# Interface variants of a minibinder against ThiS

The target was thiamine biosynthesis protein ThiS from Piscirickettsiaceae.

Target sequence: MTTISVRINDEIMTLPCGLSISELLTQLDYQQQNFAVALNETFVPRSQHATTPIQADDSIEIVAPMQGG

Starting binder sequence: GLVDDKNGNPVIEFVRKRSKSRIIPEMRASRSLRRLISDEAFNAILLTLEEVGLYPLAILAKRVLSRRYGLKNLRVIIIHIDLDNQ

Folding the sequences together gives this model.
Amino acid sequence: MTTISVRINDEIMTLPCGLSISELLTQLDYQQQNFAVALNETFVPRSQHATTPIQADDSIEIVAPMQGG
Amino acid sequence: GLVDDKNGNPVIEFVRKRSKSRIIPEMRASRSLRRLISDEAFNAILLTLEEVGLYPLAILAKRVLSRRYGLKNLRVIIIHIDLDNQ
């Protein structure tokens, strides 16, 4: 099998296996540096994005900065 | 240390100081919350505070910590201090 299912911001998505958080953010066009990321209810600082693998059934939350108020 | 709020709800406080190009993050959790969060999880949140704005962190922290620890009324306090504009 070459794909996995994960949950990203409450949507189920199919991804290639073997992606890191960094690679996922690039694939989703999330290239801004000020996102907050959690994996399975654990915060993942940006310094750890490239070394954090994504596995089947992972739950990922990504929050972007809100525009002015 | 930081205490739960007047209604007994857990509290987390984020302070982000900016001086020149440096970010100086500070974070405090009230007693009931601090007993739940491991040192490793606490440090990961602190590193995230250094790297992102307070509002994305506050949103994610309220959601994630509430789910992980079964908290219904987690109170999030944010404080931004910009030392360069003195």

All structures and effects on binding described here were computed, not measured.

## The contact faces of helices 2 and 3

Step 1 made two swaps in the starting binder, E to Q at position 51 and I to L at position 59, and computed binding went down. In helix 2, E51 had rested against target P45 and R46 and hydrogen-bonded to the R46 backbone, while I59 in helix 3 had touched target V63. Losing the charge near R46 or reshaping the nonpolar contact could have been responsible, but the variant had no reliable pose to inspect. The starting design remained the incumbent, the best design so far.

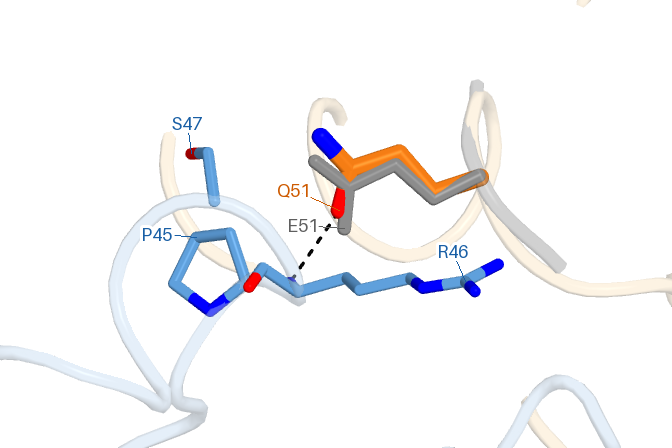
E to Q at position 51 near target P45, R46 and S47, with the old side chain gray, the new one orange and target residues blue. In every panel, a dashed line is a polar contact in that particular model; the text goes by what most predictions agree on, which may be fewer bonds.

Step 2 combined I to V at position 45 with V to N at position 64, and predicted affinity was far lower. Both original residues had contacted target F43, and V64 had also met target E41. A shorter side chain and a polar amide would plausibly cover the aromatic ring less well, although the new arrangement was uncertain. Neither swap was kept.

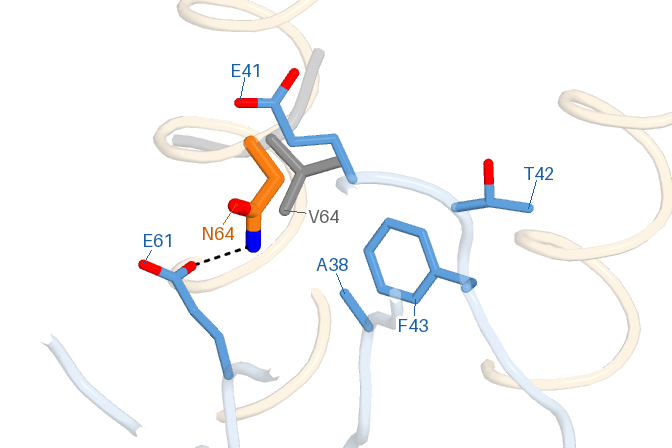
V to N at position 64, with target A38, E41, T42, F43 and E61.

In step 3, V to E at position 64 alone was predicted to destabilize the complex severely and was dropped. No dependable pose emerged. Where valine had sat, a carboxylate would face both the nonpolar ring of target F43 and the like charge of target E41. Together with step 2, this suggested a need for a hydrophobic residue here.

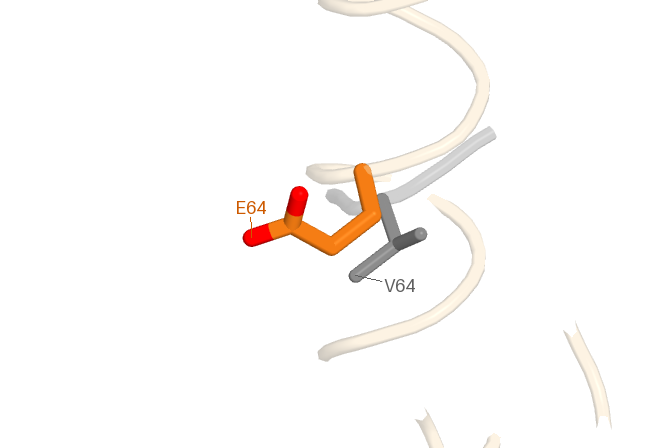
V to E at position 64, with the old binder overlaid on the new pose and no target residue near enough to draw.

Step 4 paired I to F at position 45 with R to K at position 67, and computed binding fell, leaving the incumbent in place. I45 had touched target F43, while R67 had lain against target E41 and formed a salt bridge with target E61. Phenylalanine may have crowded the target ring, or the shorter lysine may have bridged less well. The model was too uncertain to distinguish these explanations.

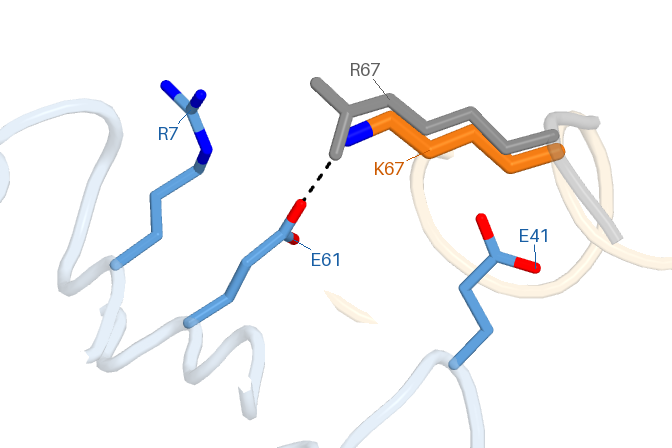
R to K at position 67, with target R7, E41 and E61.

## Binder position 61, beside target F43

Step 5 swapped A to I at position 61, which lowered predicted affinity and was not retained. This helix 3 alanine had only grazed target F43. The variant could not be placed with confidence, but a bulky, branched side chain may have needed more room than the site offered.

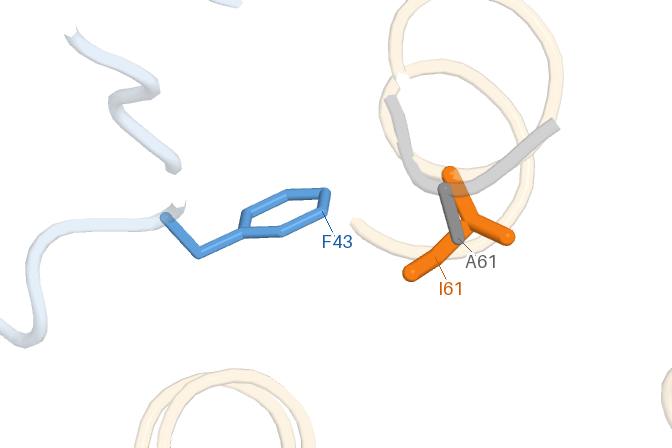
A to I at position 61, beside target F43.

With A to S at position 61 in step 6, computed binding also went down, and alanine stayed. The pose was again unreliable. Serine is close to alanine in size, so the likelier cost was a hydroxyl in the nonpolar surroundings of target F43. The two swaps pointed to a preference for a side chain both small and nonpolar.

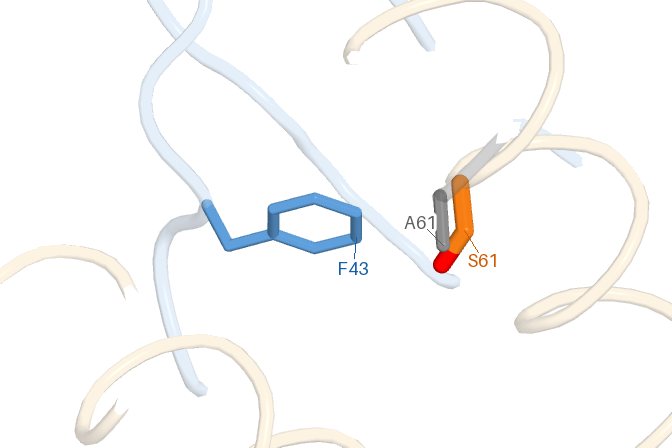
A to S at position 61, beside target F43.

## The charged rim

Step 7 introduced I to L at position 45 and R to Q at position 68, and computed binding dropped sharply. I45 had bordered target F43. R68 had leaned on target E41 and hydrogen-bonded to its backbone and to target T42. Glutamine removed a positive charge beside an acidic residue, and leucine altered the shape offered to F43. Either could have mattered in this poorly defined complex, and both were discarded.

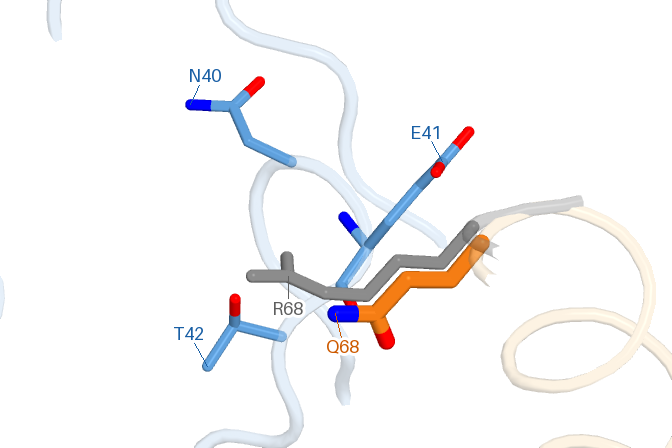
R to Q at position 68, with target N40, E41 and T42.

Step 8, E to K at position 51 with R to L at position 63, was predicted to destabilize the complex greatly and was rejected. E51 had hydrogen-bonded to the backbone of target R46, and R63 had formed a salt bridge with target E61. No trustworthy pose was obtained, but both swaps plausibly spoiled the charge match: lysine would bring a positive charge toward R46, and leucine cannot form an ion pair.

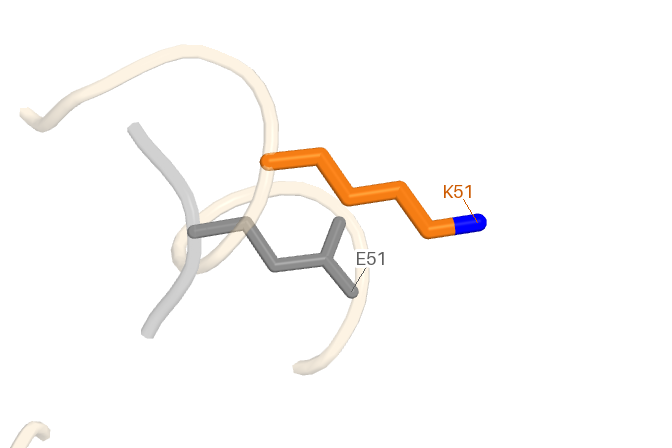
E to K at position 51, with the old binder overlaid on the new pose and no target residue near enough to draw.

Step 9 tested R to Y at position 68 alone, and predicted affinity was lower than the incumbent's. The prediction left it unclear whether tyrosine could replace the hydrogen bonds to target E41 and T42. A rigid, neutral ring probably suited this acidic edge less well than a flexible cation, and the swap was set aside.

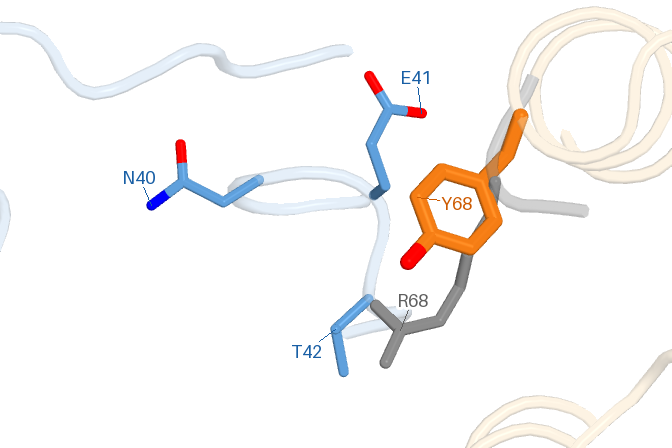
R to Y at position 68, with target N40, E41 and T42.

## Helix 3 and its surroundings

In step 10, L to V at position 60 reduced computed binding, so the starting design remained the incumbent. L60 had occupied the centre of the interface, contacting target strand residues A36, V37, A38 and V63 as well as F43. Valine is also hydrophobic but probably lacked the reach to span this surface, though its placement was uncertain.

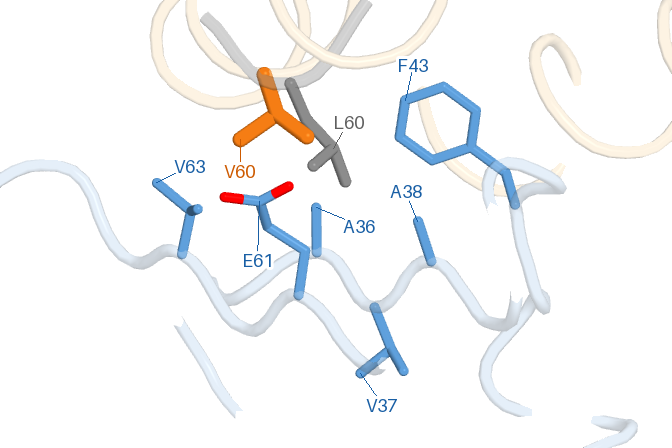
L to V at position 60, with target A36, V37, A38, F43, E61 and V63.

Step 11 combined R to E at position 18 with R to K at position 68, and computed binding went up substantially. Position 18, in strand 1, had no persistent target contact before or after. K68 kept the packing and backbone hydrogen bond with target E41 but lost the bond to target T42. Elsewhere, binder L65 gained contact with target F43 and binder T48 lost it. These changes did not explain so large a gain, and neither swap could be credited alone. Both were carried forward in the new incumbent.

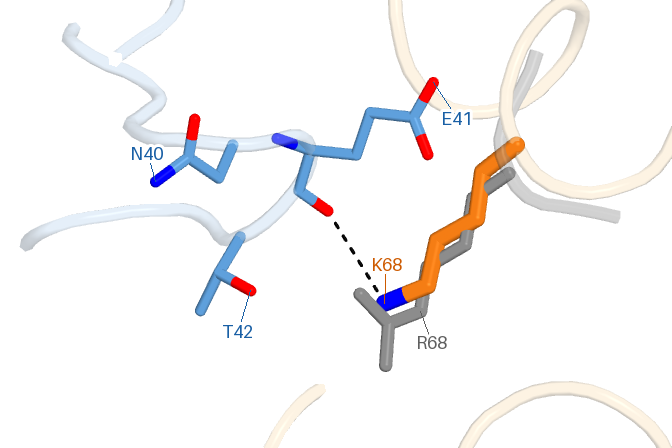
R to K at position 68, with target N40, E41 and T42.

Step 12, I to F at position 59, was predicted to destabilize the complex and was not adopted. Phenylalanine lay against target V63 just as isoleucine had, so the larger ring found no additional partner. The contacts gave no clear reason for the decline.

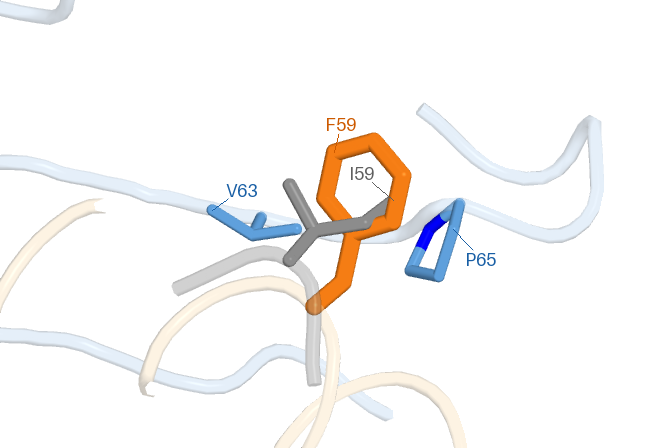
I to F at position 59, with target V63 and P65.

Step 13 joined A to L at position 44 with L to V at position 60, and predicted affinity was lower. In helix 2, L44 kept alanine's contact with target P45 but lost F43. V60 still reached target A36, F43 and V63, but no longer V37, A38 or E61. Binder T48 replaced L65 against F43, and binder R67 gained a salt bridge with target D10. The thinner central packing agreed with step 10, although the effect of L44 could not be separated. The incumbent stood.

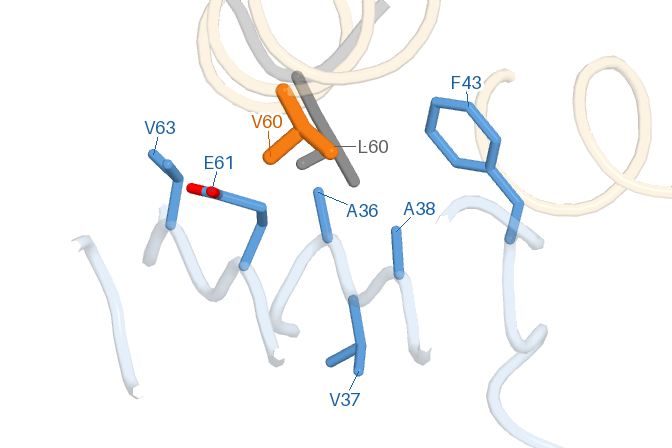
L to V at position 60, shown among target A36, V37, A38, F43, E61 and V63.

In step 14, L to E at position 60 sent computed binding far down, and leucine was retained. The variant had no convincing pose. In leucine's place, glutamate would bury a charge against a largely nonpolar surface and next to acidic target E61, probably a heavier penalty than merely shortening the side chain.

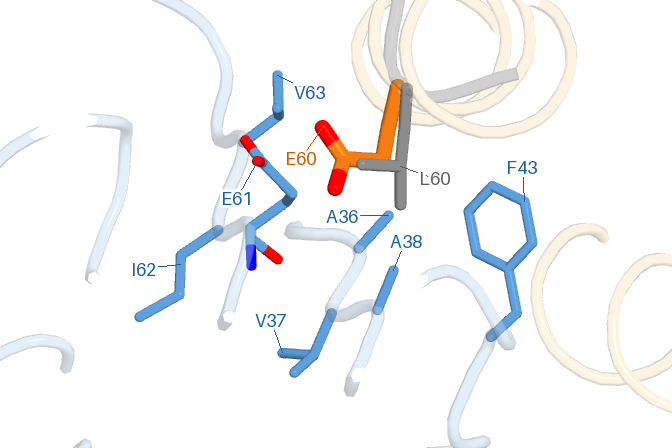
L to E at position 60, with target A36, V37, A38, F43, E61, I62 and V63.

## The F43 patch and the periphery

Step 15 swapped L to V at position 57, and predicted affinity was higher. In helix 3, L57 had pressed against target F43, whereas valine only brushed target A36 and F43. Binder T48 and A61 came into contact with F43, while binder V64 and L65 lost it and binder V52 lost target A36. The smaller residue may have let the helices settle differently around the ring. This variant became the incumbent.

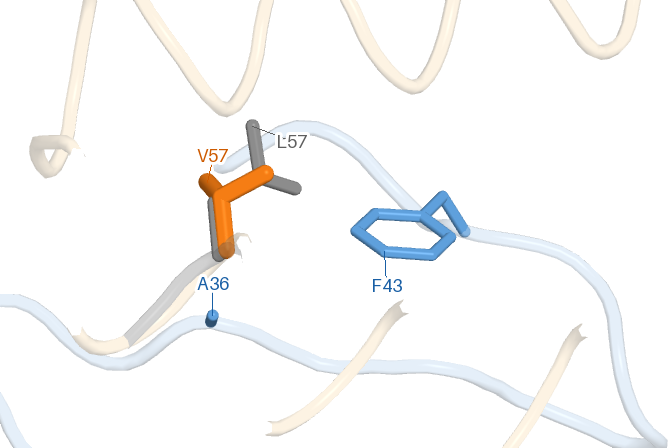
L to V at position 57, with target A36 and F43.

Step 16, K to Y at position 17, left computed binding essentially unchanged. Neither side chain made lasting contact with the target from this strand 1 position, consistent with the neutral result. The incumbent kept its lysine.

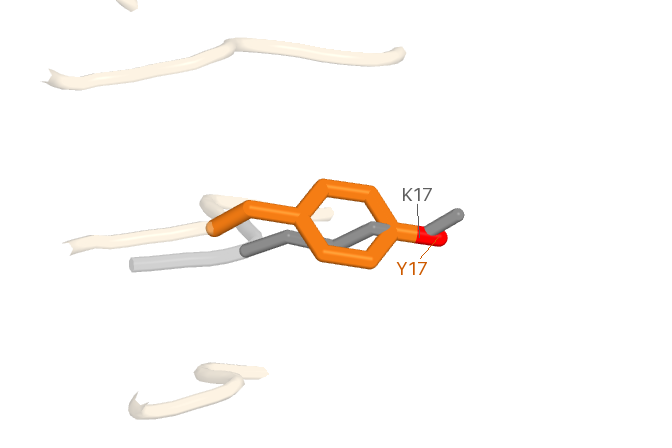
K to Y at position 17, with no target residue near enough to draw.

In step 17, A to E at position 61 was predicted to destabilize the complex strongly and was discarded. The incumbent's alanine now sat directly against target F43. Although the variant's pose was unresolved, glutamate added both bulk and polarity, the liabilities suggested separately by isoleucine and serine.

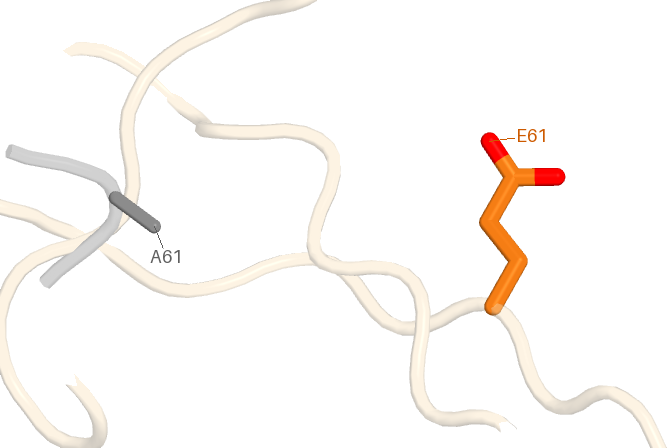
A to E at position 61, with the old binder overlaid on the new pose and no target residue near enough to draw.

Step 18 introduced T to M at position 48, which was predicted to stabilize the complex. From helix 2, threonine had contacted target A36 and F43, whereas methionine lay against F43 and P45. Binder V52 regained target A36, and binder V64 and L65 returned to F43. Binder E51 lost a hydrogen bond to the backbone of target S47, and binder R67 lost its packing against target E41. The longer, flexible, nonpolar side chain probably fitted the phenylalanine and proline rings better. The swap joined the incumbent.

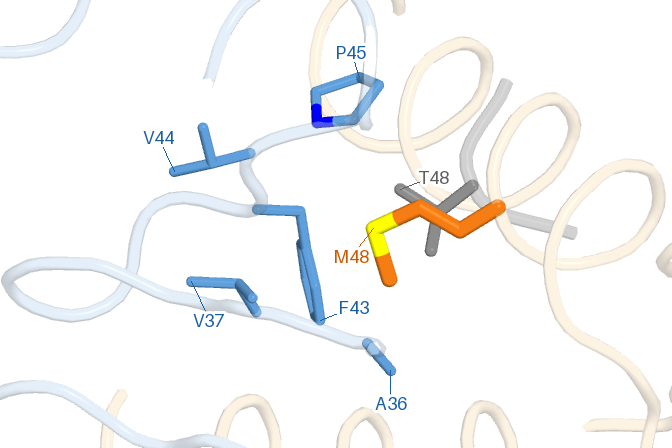
T to M at position 48, with target A36, V37, F43, V44 and P45.

After Y to V at position 55 in step 19, predicted affinity was about the same. This helix 3 tyrosine had only skimmed target M66, and valine made similarly marginal contact with target Q67. Neither appeared to contribute much, and the swap was not kept.

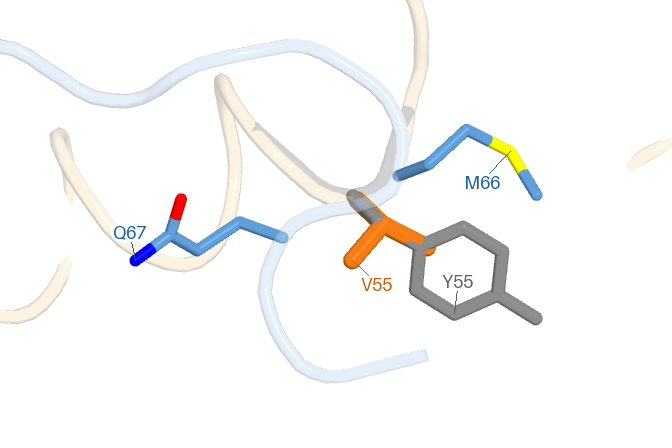
Y to V at position 55, with target M66 and Q67.

## The interface as a whole

The best design was the incumbent from step 18, with far higher predicted affinity than the start and a confidently modelled interface. It carried R to E at position 18, T to M at position 48, L to V at position 57 and R to K at position 68.

Final binder sequence: GLVDDKNGNPVIEFVRKESKSRIIPEMRASRSLRRLISDEAFNAILLMLEEVGLYPVAILAKRVLSRKYGLKNLRVIIIHIDLDNQ

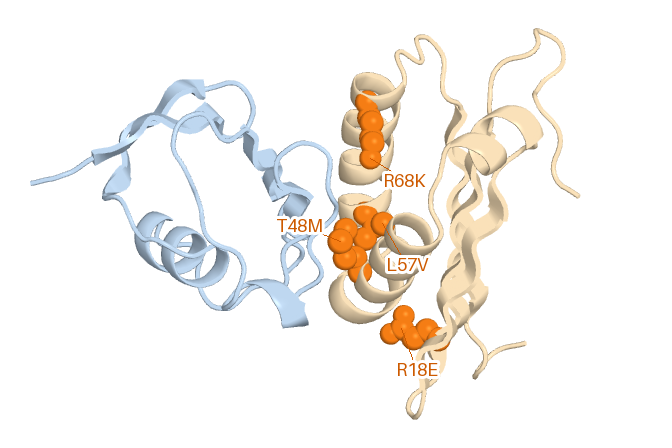
The whole final complex, with the target pale blue, the binder pale orange and side chains that differ from the start as orange spheres.

The predictions favored a closely fitted nonpolar surface around target F43. Binder A44, I45, M48, L60, A61, V64 and L65 surrounded that ring, with L60 also spanning the adjacent target strands. Binder L47, V52, P56 and I59 extended the surface toward target P45, A36 and V63. The preferred size depended on the site: leucine over valine at 60, valine over leucine at 57, methionine over threonine at 48, and a small alanine at 61.

At the rim, the predictions favored complementary charges. Binder R63 and R67 paired with target E61, R67 also reached target D10, and binder K68 lay against target E41. Binder E51 hydrogen-bonded to the backbone of target R46. Support for the residues at 44, 45, 51, 63 and 67 came only from contacts and paired swaps, and the benefits of E18 and K68 were never separated.

The clearest thing to avoid, by computed binding, was an acidic side chain at binder position 60, 61 or 64. The predictions also disfavored a shorter residue at 60, added bulk or polarity at 61, and the aromatic replacements tried at 59 and 68.